# Designing a minibinder for the bleomycin resistance protein

Target, the bacterial bleomycin resistance protein: MNSANLSPAIPQLPSGDIEKTAQFMEQKLGFKVVAKMIEHGFLSVKRGSCEIHFWRTASETDAKNLGSQSSCYIRVENVENLFSEFKDRGVVFRYELTRQLWGMNEMQIDDPYLNAIRFGESFE

Starting binder: SSKREQLRQLRDKYKEDVEELKDSVESFKQAIAEGGSGELALFDPGVLSQPVFNMENSIIRMENVIREIEAVLAQ

All structures and effects on binding here are computed predictions, not measurements.

## Around target Trp55 and Asp62

Do the binder mutations p.Tyr14Trp, p.Asn54Tyr and p.Val65Arg leave predicted binding intact? Yes, they improve it, making this design the current lead. Trp14 reaches target Thr61, whereas tyrosine had no steady partner. Tyr54 keeps asparagine's contact with target Trp55 and adds Gln12, while Arg65 only grazes target Asn65. The larger rings may help, as may a new salt bridge from binder Glu20 to target Arg56.

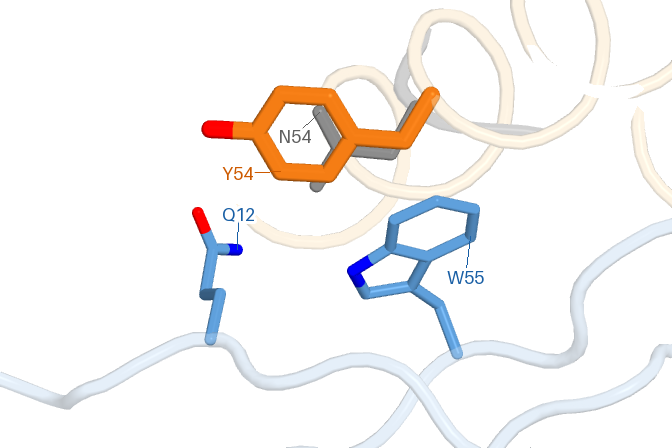
Binder p.Asn54Tyr beside target Gln12 and Trp55, with the old side chain gray, the new one orange and target residues blue. In every panel, a dashed line is a polar contact in that particular model; the text counts only contacts that most of the models share.

Is the variant with p.Leu48Phe and p.Met62Gln predicted to bind more tightly than the current lead? Yes, and both mutations carry forward. Phe48 covers target Met37 as well as Phe42, leucine's partner. Gln62 gives up methionine's contact with target Asp62 but hydrogen-bonds to Ser59, suggesting that an amide suits this polar loop.

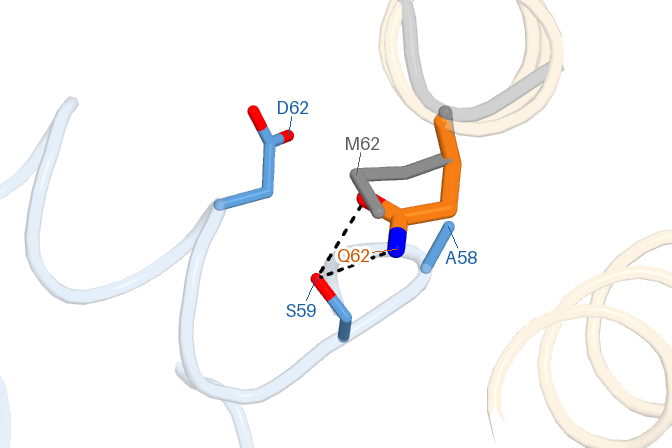
Binder p.Met62Gln beside target Ala58, Ser59 and Asp62.

Do p.Phe28Tyr, p.Ser58Ile and p.Arg65Val tighten or loosen predicted binding? They loosen it greatly, and the binder cannot be placed reliably. In the lead, Phe28 rests against target His40 and Phe42, while binder Ser58 and Arg65 both bond to target Asp62. Isoleucine and valine cannot supply those polar bonds, a likely cost.

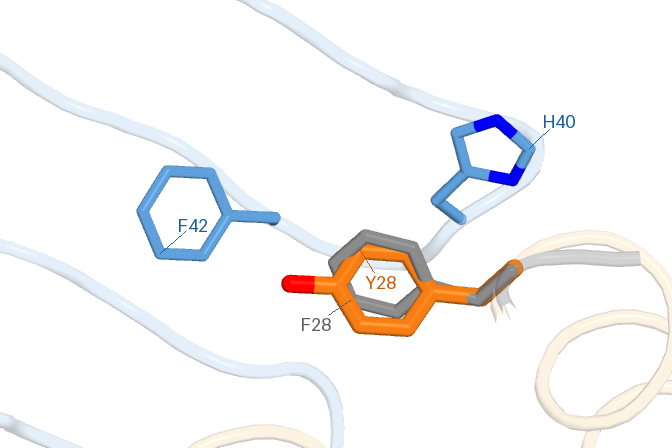
Binder p.Phe28Tyr, laid onto the earlier design's pose, beside target His40 and Phe42.

Is it true that p.Tyr54Ser with p.Arg65Glu would impair recognition? True, by prediction, so the lead stands. Ser54 still meets target Trp55, but Glu65 loses arginine's salt bridge to target Asp62. Placing one acid near another probably hurts.

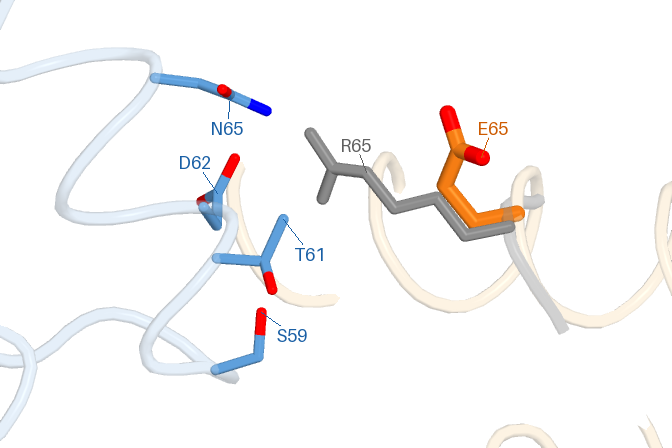
Binder p.Arg65Glu beside target Thr61, Asp62 and Asn65.

## The target's strands and His40

After p.Glu20Asp and p.Gln50Asn, does predicted binding go down? Yes, and neither is kept. Asp20 trades the salt bridge with target Arg56 for a backbone hydrogen bond, and Asn50 loses a faint contact with target Gln12. Each side chain is a carbon shorter, so reach may be the problem.

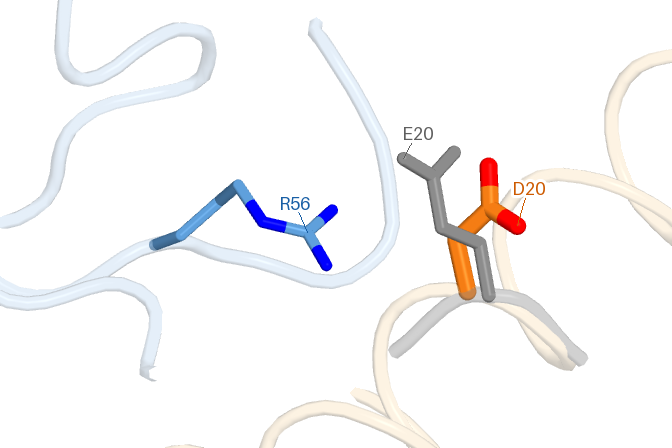
Binder p.Glu20Asp beside target Arg56.

Do p.Glu20Pro, p.Phe43Leu and p.Met55Phe leave modelled binding intact? No, they impair it severely, leaving no trustworthy arrangement. The lead's Phe43 spans target Ala35, Met37, Phe42, Ser44 and His53, a patch leucine may underfill. Proline may also disturb the first helix, and Phe55 may crowd methionine's place against target Gly41 and Trp55.

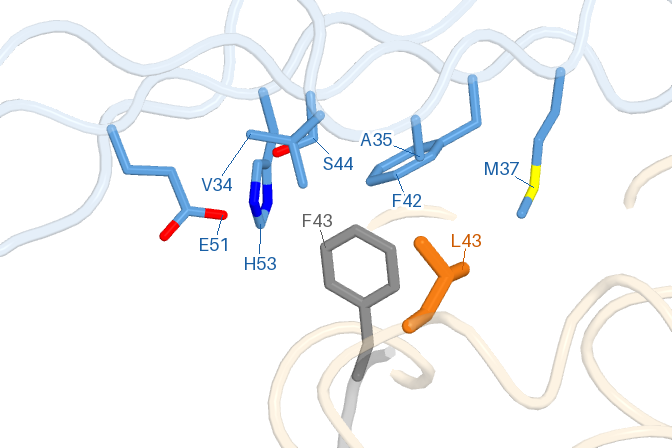
Binder p.Phe43Leu beside target Ala35, Met37, Phe42, Ser44 and His53.

Is the variant with p.Leu21Tyr, p.Phe28Gln and p.Arg61His expected to bind more tightly than the lead? No, far less tightly, and the binder shifts. Tyr21 adds a hydrogen bond to the backbone of target Arg56. However, Gln28 loses target Phe42, and His61 loses target Leu66 and replaces the Asp62 salt bridge with a hydrogen bond. These losses plausibly dominate.

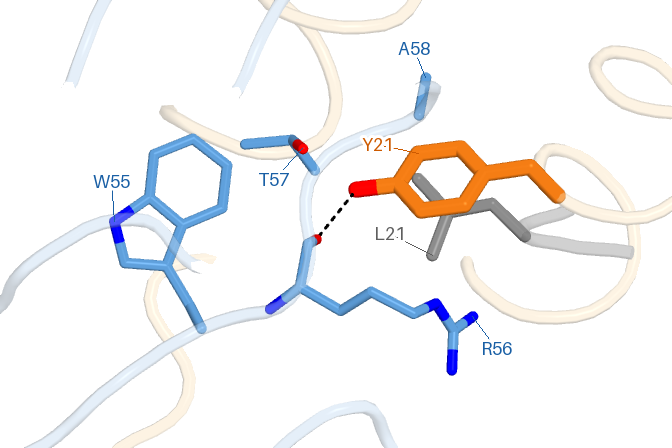
Binder p.Leu21Tyr beside target Arg56, Thr57 and Ala58.

Do p.Phe28Leu and p.Leu42Tyr make computed binding tighter or looser? Looser, so the lead is unchanged. Tyr42 settles against target Val34, which leucine only brushed, but Leu28 keeps target His40 without Phe42. Binder Phe43 also loses target Met37, so the cost could come from either site.

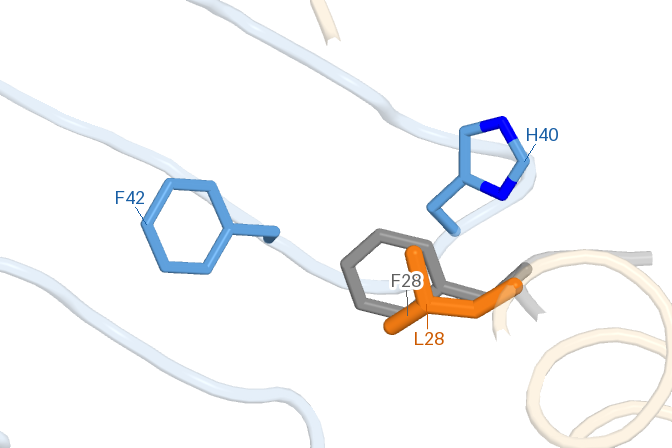
Binder p.Phe28Leu beside target His40 and Phe42.

Would p.Ser27Gln, p.Phe43His and p.Ser58Lys impair recognition? Yes, the predicted loss is large, and the binder's placement is uncertain. Ser27 only skimmed the target, so the other mutations are likelier causes. His43 brings polarity to a largely hydrophobic patch, and Lys58 is probably too long to copy serine's hydrogen bonds to target Asp62 and the Ala58 backbone.

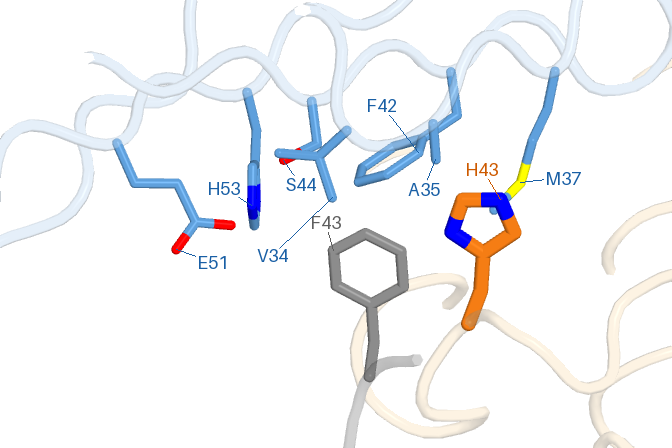
Binder p.Phe43His, laid onto the earlier design's pose, beside target Met37, Phe42 and His53.

After p.Leu42Ile, p.Phe43Tyr and p.Pro51Gly, does predicted binding fall? Yes, sharply. Tyr43 loses target Ser44 and His53, perhaps because its hydroxyl does not fit. Ile42 has no steady partner, and Gly51 gives up proline's contact with target Phe42 and may loosen the second helix.

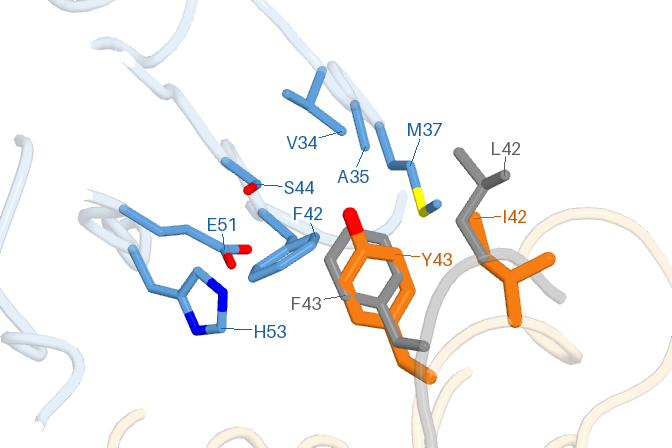
Binder p.Phe43Tyr and p.Leu42Ile beside target Val34, Phe42, Ser44 and His53.

Do p.Leu21Ile and p.Phe28Asn preserve predicted binding? No, they weaken it greatly. Ile21, branched nearer the backbone, loses target Thr57. Asn28 hydrogen-bonds to the backbone of target His40 but loses Phe42, as glutamine did. The new bond apparently cannot repay the lost packing.

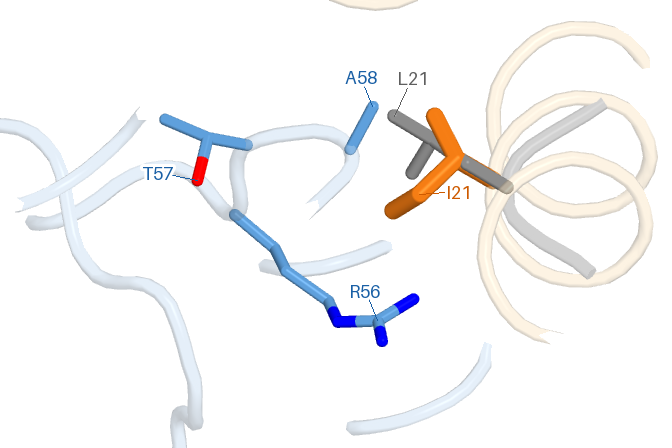
Binder p.Leu21Ile beside target Arg56, Thr57 and Ala58.

## Around target Phe42 and Gln12

Is the variant with p.Gly36Leu, p.Pro51Val and p.Tyr54Asn predicted to bind more tightly? Yes, and it becomes the current lead. Val51 keeps proline's contact with target Phe42 and adds Trp55, a plausible hydrophobic gain. The restored Asn54 stays against target Trp55 and hydrogen-bonds to Gln12. Leu36, like glycine, has no steady contact to explain any effect. Meanwhile, binder Phe28 loses target Phe42.

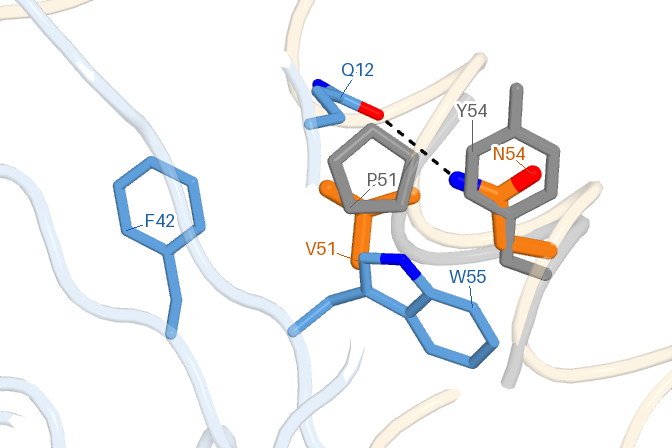
Binder p.Pro51Val and p.Tyr54Asn beside target Gln12, Phe42 and Trp55.

Do p.Glu20Leu, p.Phe43Gln and p.Ser58Gly tighten or loosen modelled binding? They loosen it greatly, and no dependable complex emerges. Glu20 now hardly reaches target Arg56, so removing the ring of binder Phe43 and the hydrogen-bonding hydroxyl of Ser58 probably matters more.

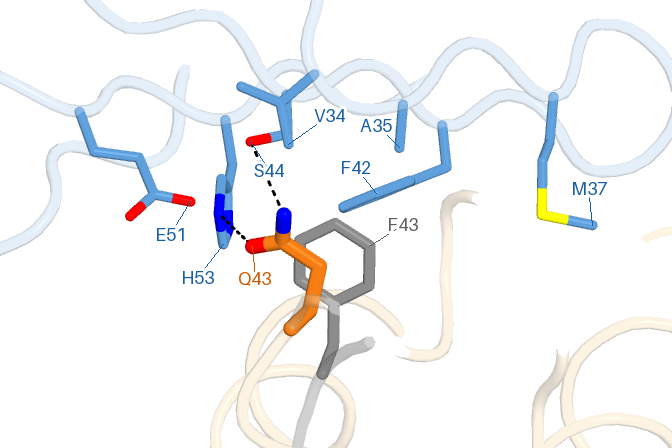
Binder p.Phe43Gln beside target Ala35, Met37, Phe42 and His53.

## From target Arg56 to Ser59, and across to Met37

Is it true that p.Leu21Tyr with p.Phe28Leu would impair recognition? Not true; predicted recognition improves, and both carry forward. Tyr21 retains leucine's contacts with target Arg56, Thr57 and Ala58 and adds a hydrogen bond to the Arg56 backbone. Leu28 keeps target His40. Each mutation appeared in an earlier losing step with different companions. Leucine may cost less now because this lead's Phe28 had already left target Phe42.

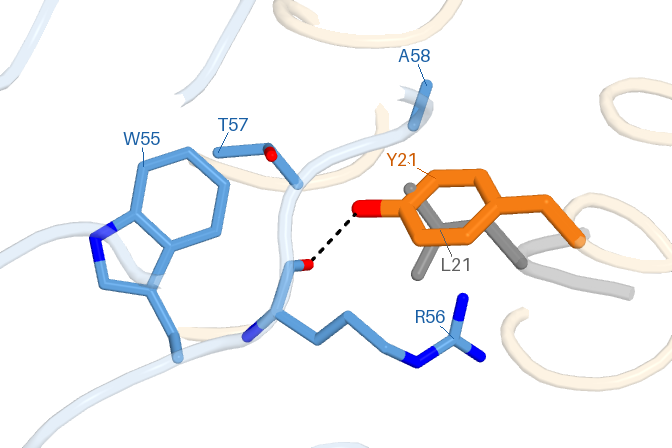
Binder p.Leu21Tyr beside target Trp55, Arg56, Thr57 and Ala58.

After p.Leu28Tyr, p.Glu39Gln and p.Arg61Leu, does computed binding go down? Yes, steeply. Tyr28 still meets target His40, and Gln39 leans on target Met37, which glutamate only grazed. Leu61 loses both target Leu66 and the salt bridge to Asp62, probably a poor trade beside an acid.

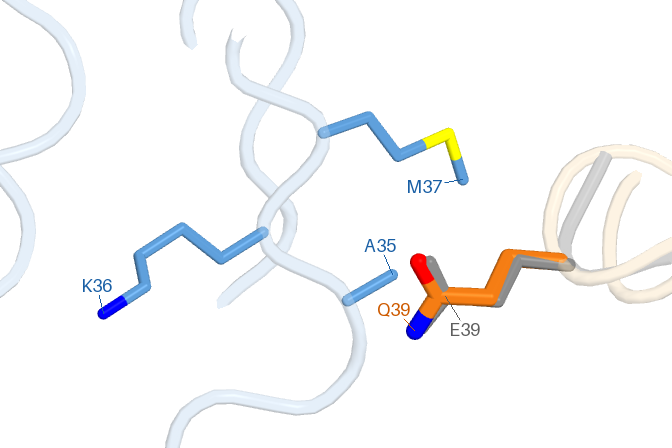
Binder p.Glu39Gln beside target Ala35, Lys36 and Met37.

Do p.Leu28Asn, p.Glu39His and p.Gln62Phe leave predicted binding intact? No, they impair it severely, and the lead stands. Asn28 gains hydrogen bonds to target His40, and His39 meets target Met37. Phe62 remains against target Ala58 and Ser59 but cannot make glutamine's hydrogen bond. That may contribute, along with binder Phe43 losing target His53 and binder Asn54 losing its bond to target Gln12.

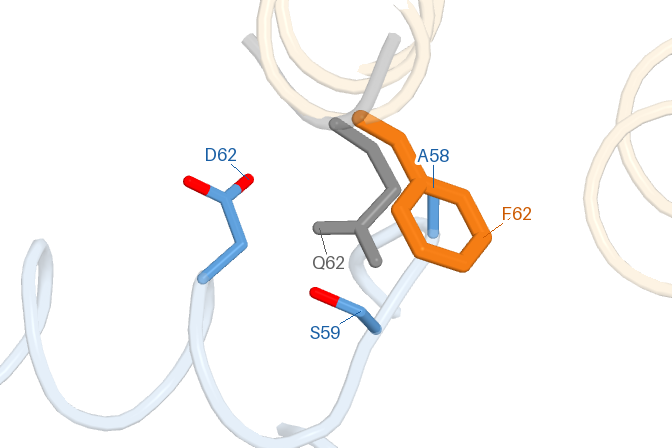
Binder p.Gln62Phe beside target Ala58, Ser59 and Asp62.

## The whole interface

The best design is predicted to bind far better than the start, with a confidently modelled interface. It carries p.Tyr14Trp, p.Leu21Tyr, p.Phe28Leu, p.Gly36Leu, p.Leu48Phe, p.Pro51Val, p.Met62Gln and p.Val65Arg.

Final binder: SSKREQLRQLRDKWKEDVEEYKDSVESLKQAIAEGLSGELALFDPGVFSQVVFNMENSIIRQENRIREIEAVLAQ

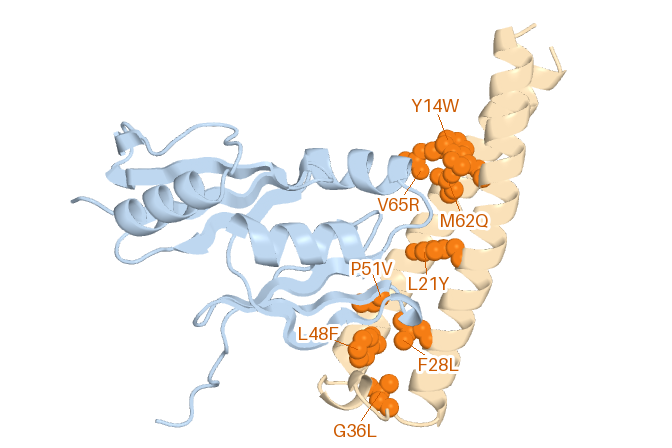
The final complex, with the target pale blue, the binder pale orange and side chains that differ from the start as orange spheres.

The predictions favor a hydrophobic center: binder Phe43 across the target's strands, with Leu40, Val47, Phe48, Val51 and Met55 covering target Met37, Phe42 and Trp55. Around it, they favor matched polar groups. Binder Ser58, Arg61 and Arg65 engage target Asp62, binder Gln62 bonds to target Ser59, and binder Gln50 and Asn54 bond to target Gln12. On the binder's first helix, they favor Tyr21 along target Arg56 to Ala58, paired with nonpolar Leu28 against target His40.

They disfavor replacing binder Phe43 or Ser58, removing the positive charges facing target Asp62, and putting an amide or tyrosine at binder position 28. Every step combines mutations, so these preferences for individual positions remain inferences.